Biochemist: The target is a bacterial ammonia monooxygenase, possibly just one domain: MPKFSAVELSKIEDRKGMAFQCPGCGCAHFVQINPKFSPCWQFNGDVERPTVSPSILVKTRWADEHKVCHSFVKDGQIQFLGDCTHALAGKTVEIPDWED

The starting binder is a nanobody: QVQLQESGGGLVQAGGSLRLSCTTSGFTISFRVPSWFRQAPGEEREFVGAITGSLGSTYYADSVKGRFTISRDNAKNTFYLQMNSLKTEDTAVYYCAALRVLSEGIDDPENYPYWGQGTQVTVSS

Computed backbone of the complex, before any changes:
Amino acid sequence: MPKFSAVELSKIEDRKGMAFQCPGCGCAHFVQINPKFSPCWQFNGDVERPTVSPSILVKTRWADEHKVCHSFVKDGQIQFLGDCTHALAGKTVEIPDWED
Amino acid sequence: QVQLQESGGGLVQAGGSLRLSCTTSGFTISFRVPSWFRQAPGEEREFVGAITGSLGSTYYADSVKGRFTISRDNAKNTFYLQMNSLKTEDTAVYYCAALRVLSEGIDDPENYPYWGQGTQVTVSS
């Protein structure tokens, strides 16, 4: 079962990339792989055992909350760095299978 | 083929309550960002709140925080807006919407690819 799925964001033409379901945040994250856009990640093309570089940093500010999800994705696993604000900070786990 | 459909709008007295539902088809709401927006006459479409992903974190606009509650039933692909202590300034067309991924601003309607048709909520004094 694939862990990454191809998605196209919204109305912007050619804004395609990959998405995965983040077990730390409980939400899907977008990984831009089209070099026309910035930032852009390198992706090994393997949706079953994805590797991307560099690290993925997702920062969300909402009202008084600051949320950080900072990770490396390698060989289908996600390694969360210690600056994550969720319960999996500092842990490495399998990326769950993508659910449509 | 993705469809969102609101229901439950209507006329209610100030101080009253109303519950909106949004049924989705063509995608599941798990690991997604179901959201509610509203638009009063002559105003821009305004973010009301969202519920995120499998963990169910909720976010609300300041104007509704403490009065409105978003919930969902993933098995039914349905999410809800419980509106309590309604005020006349809550009068608007309410829209459900959804993001596929959290990498976009959740309060910006321009980021939402999927929208319902809207349901009117009218709060009388």

Where do they meet?

Structural biologist: Every structure and outcome here is computed, with nothing measured in an assay. Numbering runs sequentially along each chain. The binder's Phe31 in CDR1 and Leu102 in CDR3 rest against target Cys27, and both form backbone hydrogen bonds with target Ala28. Binder Phe47, Tyr59, Ile106 and Asp107 gather around target Trp62, while binder Arg32 reaches the target's tail at Trp98 and Glu99.

Biochemist: Are the binder substitutions Arg100Tyr and Glu104Leu good or bad for binding?

Structural biologist: Bad, by prediction. In CDR3, Arg100 grazes target Val7, Ala28 and Trp98, and Glu104 lies against target Leu9. Less polar replacements might seem suited to those neighbours, but the variant has no reliable placement, so contacts cannot explain the loss.

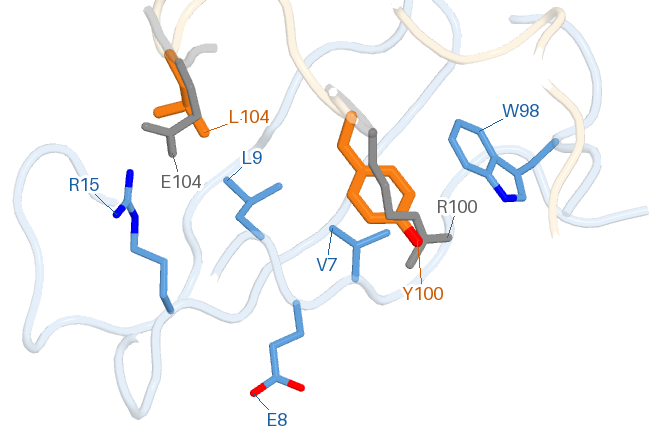
Arg100Tyr and Glu104Leu near target Val7, Leu9 and Trp98, with old side chains gray, new ones orange and target residues blue. Dashes in these pictures mark polar contacts in a single prediction; some don't hold up in repeat predictions, and the text doesn't count them.

Biochemist: Is binding better after Arg32Lys, Leu102His and Glu104Asn?

Structural biologist: No, it is predicted to be worse. The original residues touch the target's tail, Cys27 and Leu9, respectively, and the variant's position is uncertain. Histidine may be too polar for the leucine's place, though nothing isolates it.

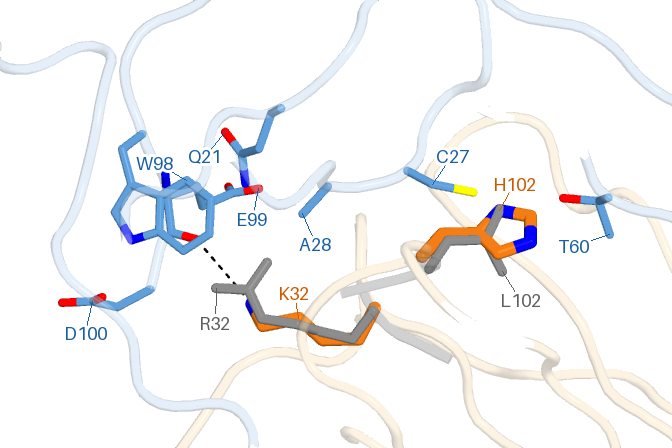
Leu102His and Arg32Lys with target Cys27, Ala28, Trp98 and Glu99.

Biochemist: Is the variant with Arg32Thr and Val101Ser a stronger binder than the starting design?

Structural biologist: No, it is modelled as far weaker, with no convincing fit. Threonine probably cannot reach the target's tail as arginine does, and serine offers less nonpolar surface where Val101 meets target Ala28.

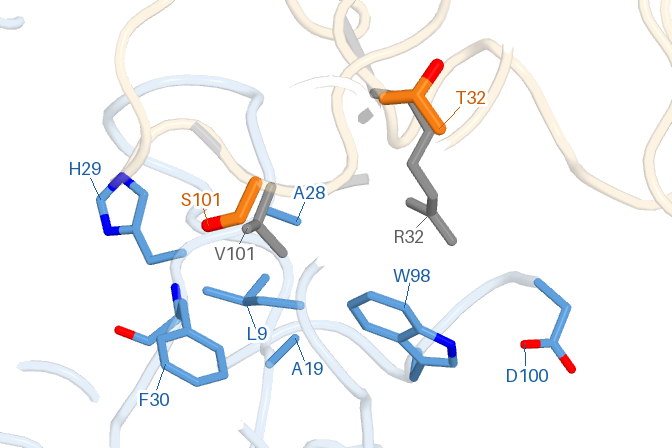
Arg32Thr and Val101Ser, laid onto the earlier design's pose, with target Ala28, Phe30 and Trp98.

Biochemist: How does a variant with Phe31Trp, Leu55Glu and Gly105Tyr compare?

Structural biologist: It is predicted to bind more tightly and becomes the best design so far. Trp31 keeps phenylalanine's contacts and adds target Cys22, Pro23 and Pro96, plausibly because its larger ring covers more surface. Glu55 in CDR2 keeps target Cys25 and adds Gly26. Tyr105 touches target Leu9 and hydrogen-bonds to target Arg15, where glycine has no lasting contact. Binder Arg100 also takes over the tail contacts from Arg32. All three substitutions carry forward.

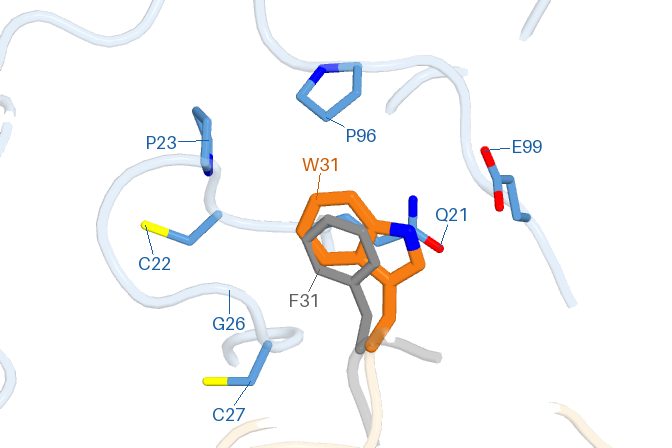
Phe31Trp with target Gln21, Cys22, Pro23 and Pro96.

Biochemist: Do Ser54Val, Tyr105Phe and Tyr112Arg raise, lower or preserve binding?

Structural biologist: They lower predicted binding sharply. Phe105 lacks the hydroxyl for bonding to target Arg15 and also leaves target Leu9, while binder Arg100 releases the tail. Position 54 still only brushes target Gly26, and position 112 stays off the interface, though either could matter indirectly.

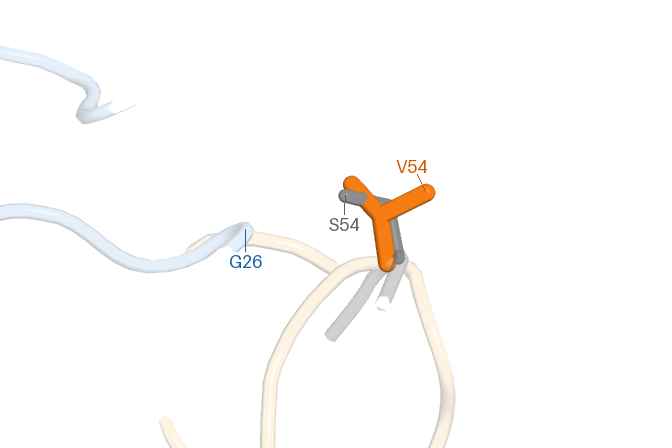
Ser54Val beside target Gly26.

Biochemist: Do Trp31His, Thr58Gln and Tyr112Leu make it a weaker binder?

Structural biologist: Yes, much weaker in the prediction, and no dependable complex emerges. Thr58 only skims target Lys67 and Tyr112 has no steady partner, so I suspect the loss of Trp31's broad packing surface.

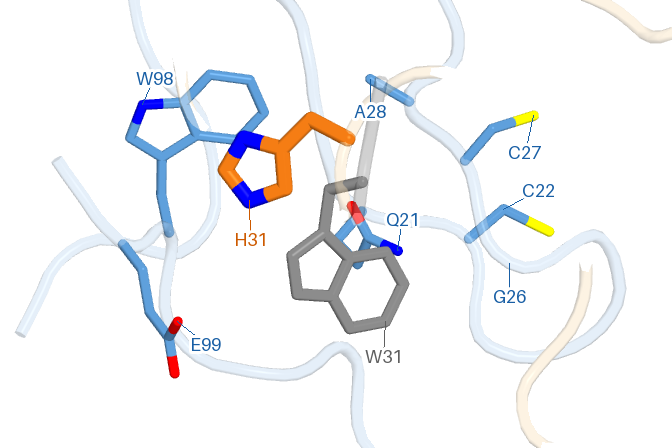
Trp31His with target Gln21, Cys22, Gly26 and Cys27.

Biochemist: Good or bad for binding: Ser30Lys with Asp107Asn?

Structural biologist: Bad, as modelled. Lys30, like serine, only grazes the area around target Gly26. Asn107 gains contact with target Trp62, but binder Arg100 loses target Trp98 and hands its bond with the target's Glu99 backbone to binder Arg32. A looser hold on the tail may outweigh the gain.

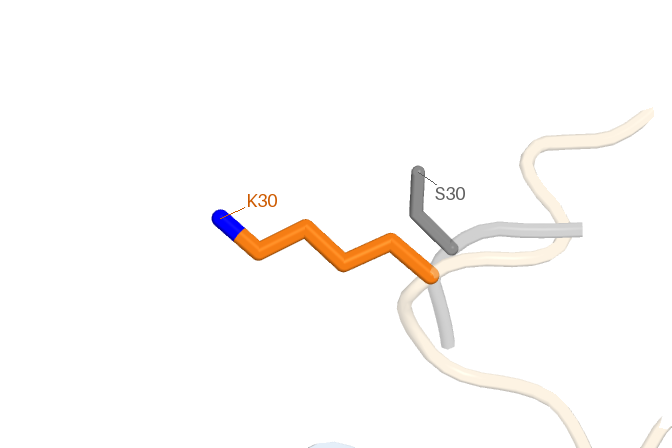
Ser30Lys, with no target residue close enough to be drawn.

Biochemist: Is binding better after Leu102Ile and Tyr112Trp?

Structural biologist: No, it is computed to be far worse. Ile102 adds a backbone bond to target Phe30, and Trp112 reaches target Ser10. However, the binder shifts, and its Trp31 loses target Cys27 and the backbone bond to Ala28. The new contacts may come at the expense of more valuable ones.

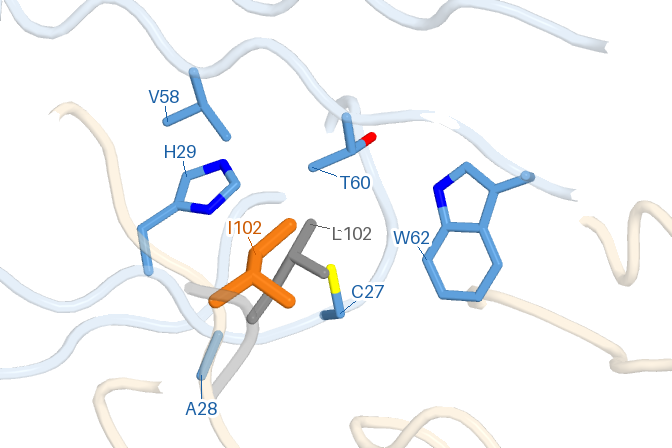
Leu102Ile with target Cys27, Ala28, Thr60 and Trp62.

Biochemist: Do Trp31Leu, Thr58Glu and Arg100Ser give a stronger binder than the best design so far?

Structural biologist: No, a far weaker one by prediction, with no settled placement. Leucine offers less surface than tryptophan, and serine probably cannot replace Arg100 against target Trp98 and Glu99. Any attraction between Glu58 and target Lys67 apparently fails to compensate.

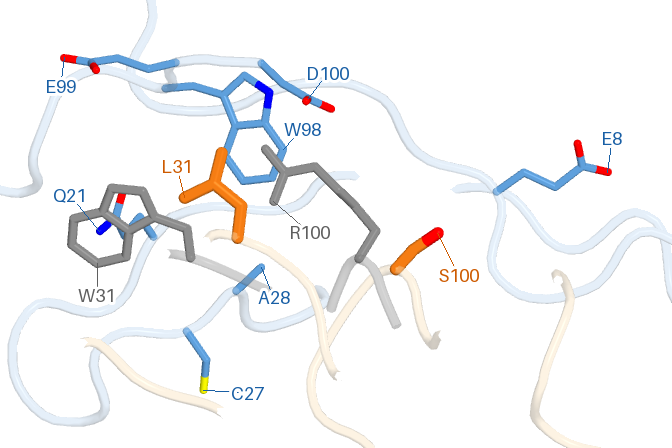
Trp31Leu and Arg100Ser with target Gln21, Cys27, Trp98 and Glu99.

Biochemist: How does binding compare with Val33Leu, Arg100Leu and Ser103Pro?

Structural biologist: It is predicted to be far tighter, making this the best design so far. Where Val33 hardly reaches target Cys27, the longer Leu33 presses against both Cys27 and Trp62. Leu100 trades the tail for a hydrophobic contact with target Val7. Pro103 gains a backbone bond to target Thr60 and may stiffen CDR3.

The binder also shifts: its Thr28 bonds with the backbone of target Asp100, and its Tyr59 with target Lys67, while Trp31 gives up its bond to target Ala28. The three substitutions share the credit and carry forward.

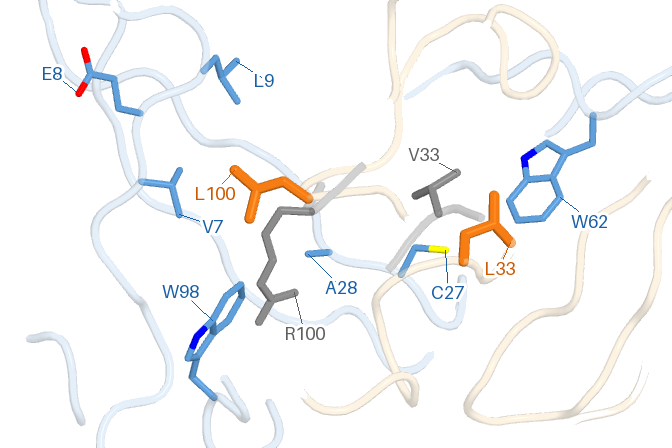
Arg100Leu and Val33Leu with target Val7, Cys27, Trp62 and Trp98.

Biochemist: Do Trp31Met, Tyr59Gly and Ile106Glu raise, lower or preserve binding?

Structural biologist: They greatly lower computed binding and leave the placement unresolved. Two aromatic rings disappear, Trp31 from around target Pro23 and Tyr59 from target Trp62 and Lys67. A charge also replaces Ile106 beside target Trp62. Any of these could hurt.

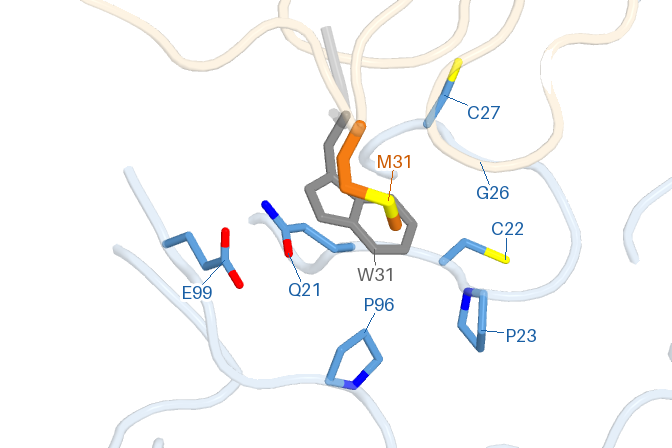
Trp31Met with target Gln21, Pro23, Pro96 and Glu99.

Biochemist: Do Phe27His, Val101Ser and Leu102Trp weaken the binder?

Structural biologist: Yes, it is expected to be much weaker, with no trustworthy fit. Phe27 is peripheral, but Val101 sits against target Leu9, Ala28, His29 and Phe30, and Leu102 among target Cys25, Cys27, Thr60 and Trp62. Serine may underfill one space while tryptophan crowds the other.

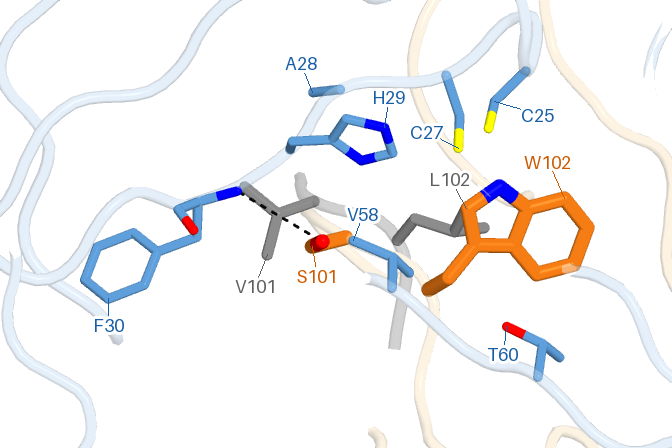
Leu102Trp and Val101Ser with target Cys27, Ala28, Phe30 and Thr60.

Biochemist: Are Ser30Tyr, Trp31His and Leu100Ala good or bad?

Structural biologist: Very bad for predicted binding. Tyr30 gains contact with target Gln21, and His31 hydrogen-bonds to target Gln21, Ala28 and Glu99. Yet tryptophan's contacts with the target prolines vanish, and Ala100 loses target Val7. Extra hydrogen bonds seem a poor exchange for that nonpolar packing.

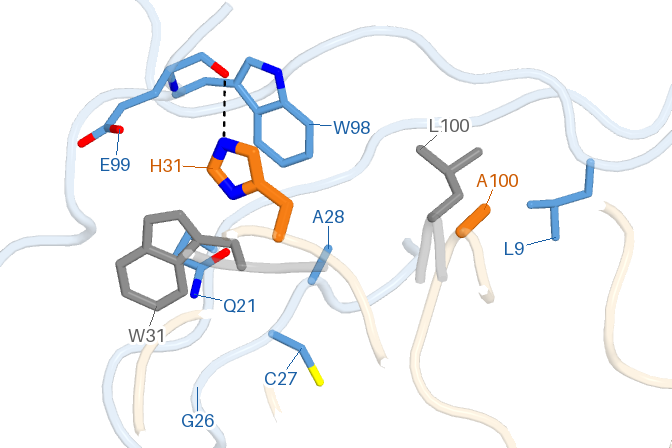
Trp31His and Leu100Ala with target Leu9, Gln21, Ala28 and Glu99.

Biochemist: Is binding better after Thr28Ser, Tyr59Met and Leu102Trp?

Structural biologist: No, it is modelled as far worse. Ser28 keeps only part of threonine's bonding to target Asp100. Met59 still touches target Lys67 but loses that hydrogen bond and target Trp62. Trp102 finds target His29 and Val58 but leaves Cys25 and Trp62, and its bulk may explain why binder Leu33 loses its packing.

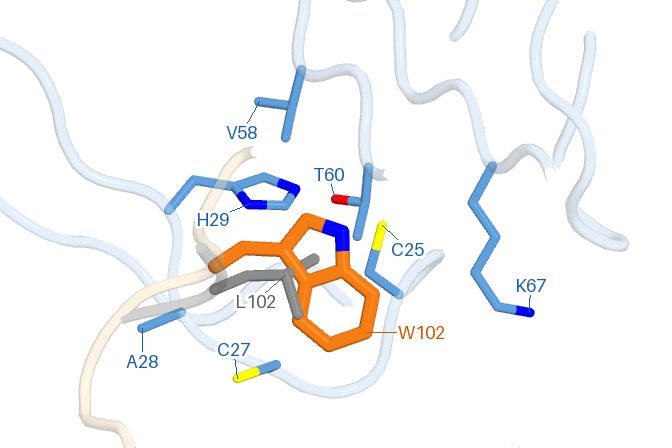
Leu102Trp with target Cys27, His29, Val58 and Thr60.

Biochemist: Is the variant with Arg32Lys, Gly53Ser and Pro103Tyr stronger?

Structural biologist: No, far weaker by prediction. Positions 32 and 53 remain marginal contacts. Tyr103 touches target Leu9 in place of proline's backbone bond to target Thr60, and binder Glu104 loses its backbone bond to target Arg61. Proline may help shape CDR3 to follow that strand.

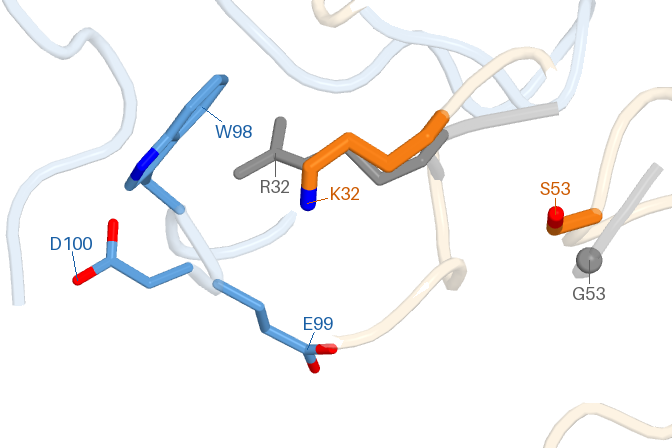
Arg32Lys and Gly53Ser with target Trp98, Glu99 and Asp100.

Biochemist: How does a variant with Ser30Arg, Ser54Arg and Ile106Val bind?

Structural biologist: Its predicted binding about matches the best design so far, which stays. Val106 retains isoleucine's backbone bond to target Arg61 and contact with Trp62. Arg30 stays peripheral, while Arg54 newly engages target Pro23. Losses elsewhere, including binder Pro103's bond to target Thr60, may offset that gain.

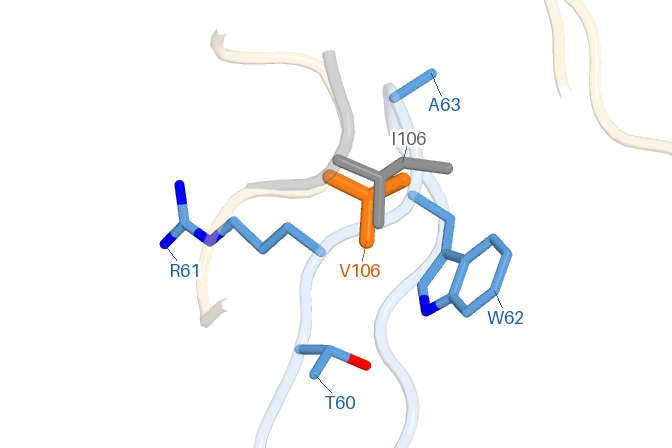
Ile106Val with target Thr60, Arg61, Trp62 and Ala63.

Biochemist: Do Ser30Lys, Ser54Lys and Ile106Leu raise, lower or preserve binding?

Structural biologist: They lower it greatly in the prediction. Lys30 gains a salt bridge with target Glu99, Lys54 stays marginal, and Leu106 adds target Thr60 to isoleucine's contacts. However, binder Leu33 and Thr52 lose target Trp62, and binder Lys65 loses its salt bridge with target Asp64. With other contacts forming too, the size of the drop is unexplained.

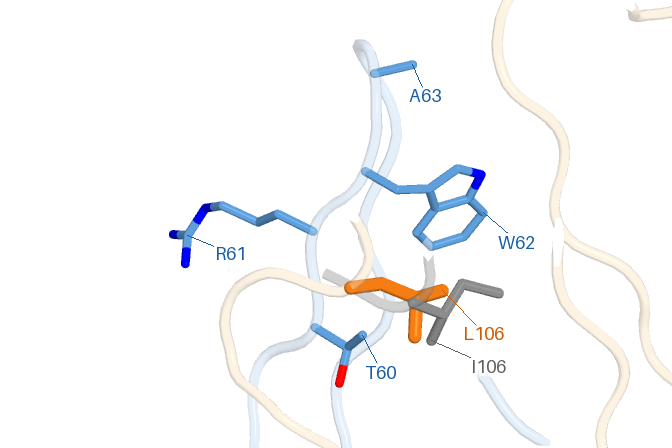
Ile106Leu with target Thr60, Arg61, Trp62 and Ala63.

Biochemist: Do Leu100Asp, Leu102Ile and Glu104Asn make it weaker?

Structural biologist: Yes, weaker as computed. Asp100 loses target Val7, a nonpolar partner that probably suits a carboxylate poorly. Ile102 loses target Cys25, while Asn104 keeps the backbone bond to target Arg61.

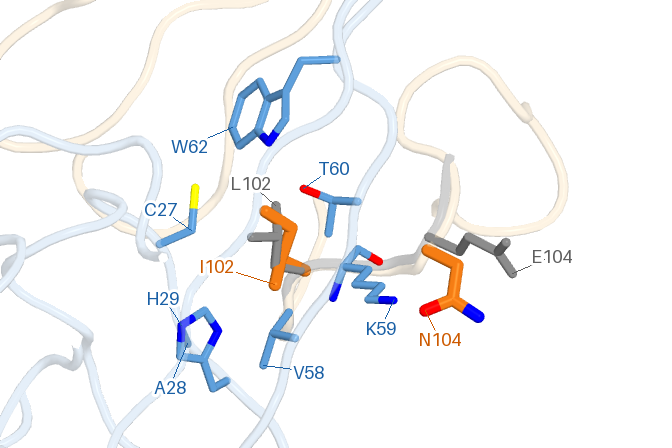
Leu102Ile and Glu104Asn with target Cys27, Ala28, Thr60 and Trp62.

Biochemist: Good or bad on the best design so far: Ser30Lys with Asp107Asn?

Structural biologist: Good for predicted binding, and both are kept. Lys30 turns a glancing contact into a salt bridge with target Glu99. Asn107 hydrogen-bonds to the backbone of target Ala63, where aspartate has no steady partner. A few contacts go, including binder Trp31's with target Cys27. The same pair hurts in the earlier round, so the intervening shift probably brings these partners within reach.

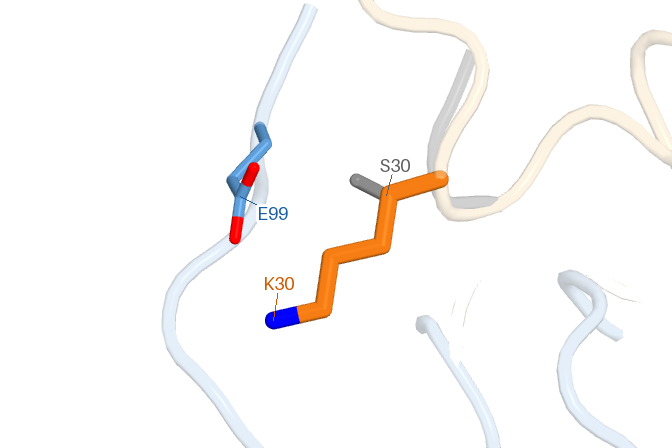
Ser30Lys beside target Glu99.

Biochemist: Which design is best overall?

Structural biologist: That one, predicted to bind far better than the start. It carries Ser30Lys, Phe31Trp, Val33Leu, Leu55Glu, Arg100Leu, Ser103Pro, Gly105Tyr and Asp107Asn: QVQLQESGGGLVQAGGSLRLSCTTSGFTIKWRLPSWFRQAPGEEREFVGAITGSEGSTYYADSVKGRFTISRDNAKNTFYLQMNSLKTEDTAVYYCAALLVLPEYINDPENYPYWGQGTQVTVSS

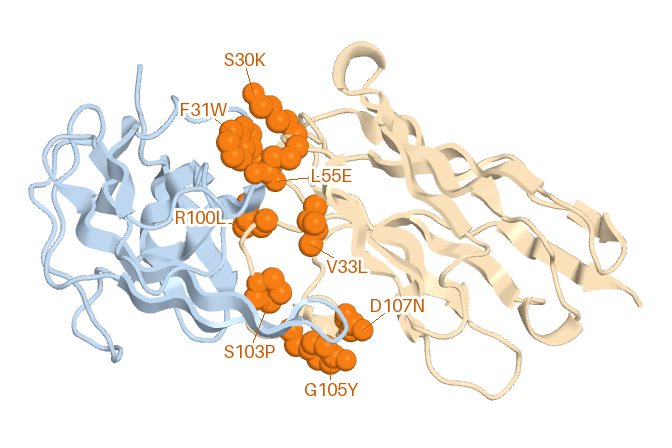
The whole final complex, with the target pale blue, the binder pale orange and side chains that differ from the start as orange spheres.

Biochemist: What does this target want from a binder?

Structural biologist: The predictions favor a nonpolar core: tryptophan at binder position 31 against target Pro23 and Pro96, leucines at 33 and 102 spanning target Cys27 and Trp62, and Leu100 and Val101 against target Val7 and Leu9. Binder Tyr59 and a beta-branched residue at 106, isoleucine or valine, also flank target Trp62.

Around that core, they favor proline at binder position 103, backbone bonds from 104 and 106 to target Arg61, and Thr28 bonding to target Asp100. Binder Lys30 and Asn107 help as a pair in the arrangement where they reach target Glu99 and Ala63.

They disfavor shrinking binder position 31, removing the ring at 59, putting serine at 101, and replacing Leu102 or Tyr112, even though the latter has no steady target contact. Because substitutions come in groups, each single-position preference is an inference. Overall, the predictions favor adding polar contacts at the rim while keeping the core's packing largely intact.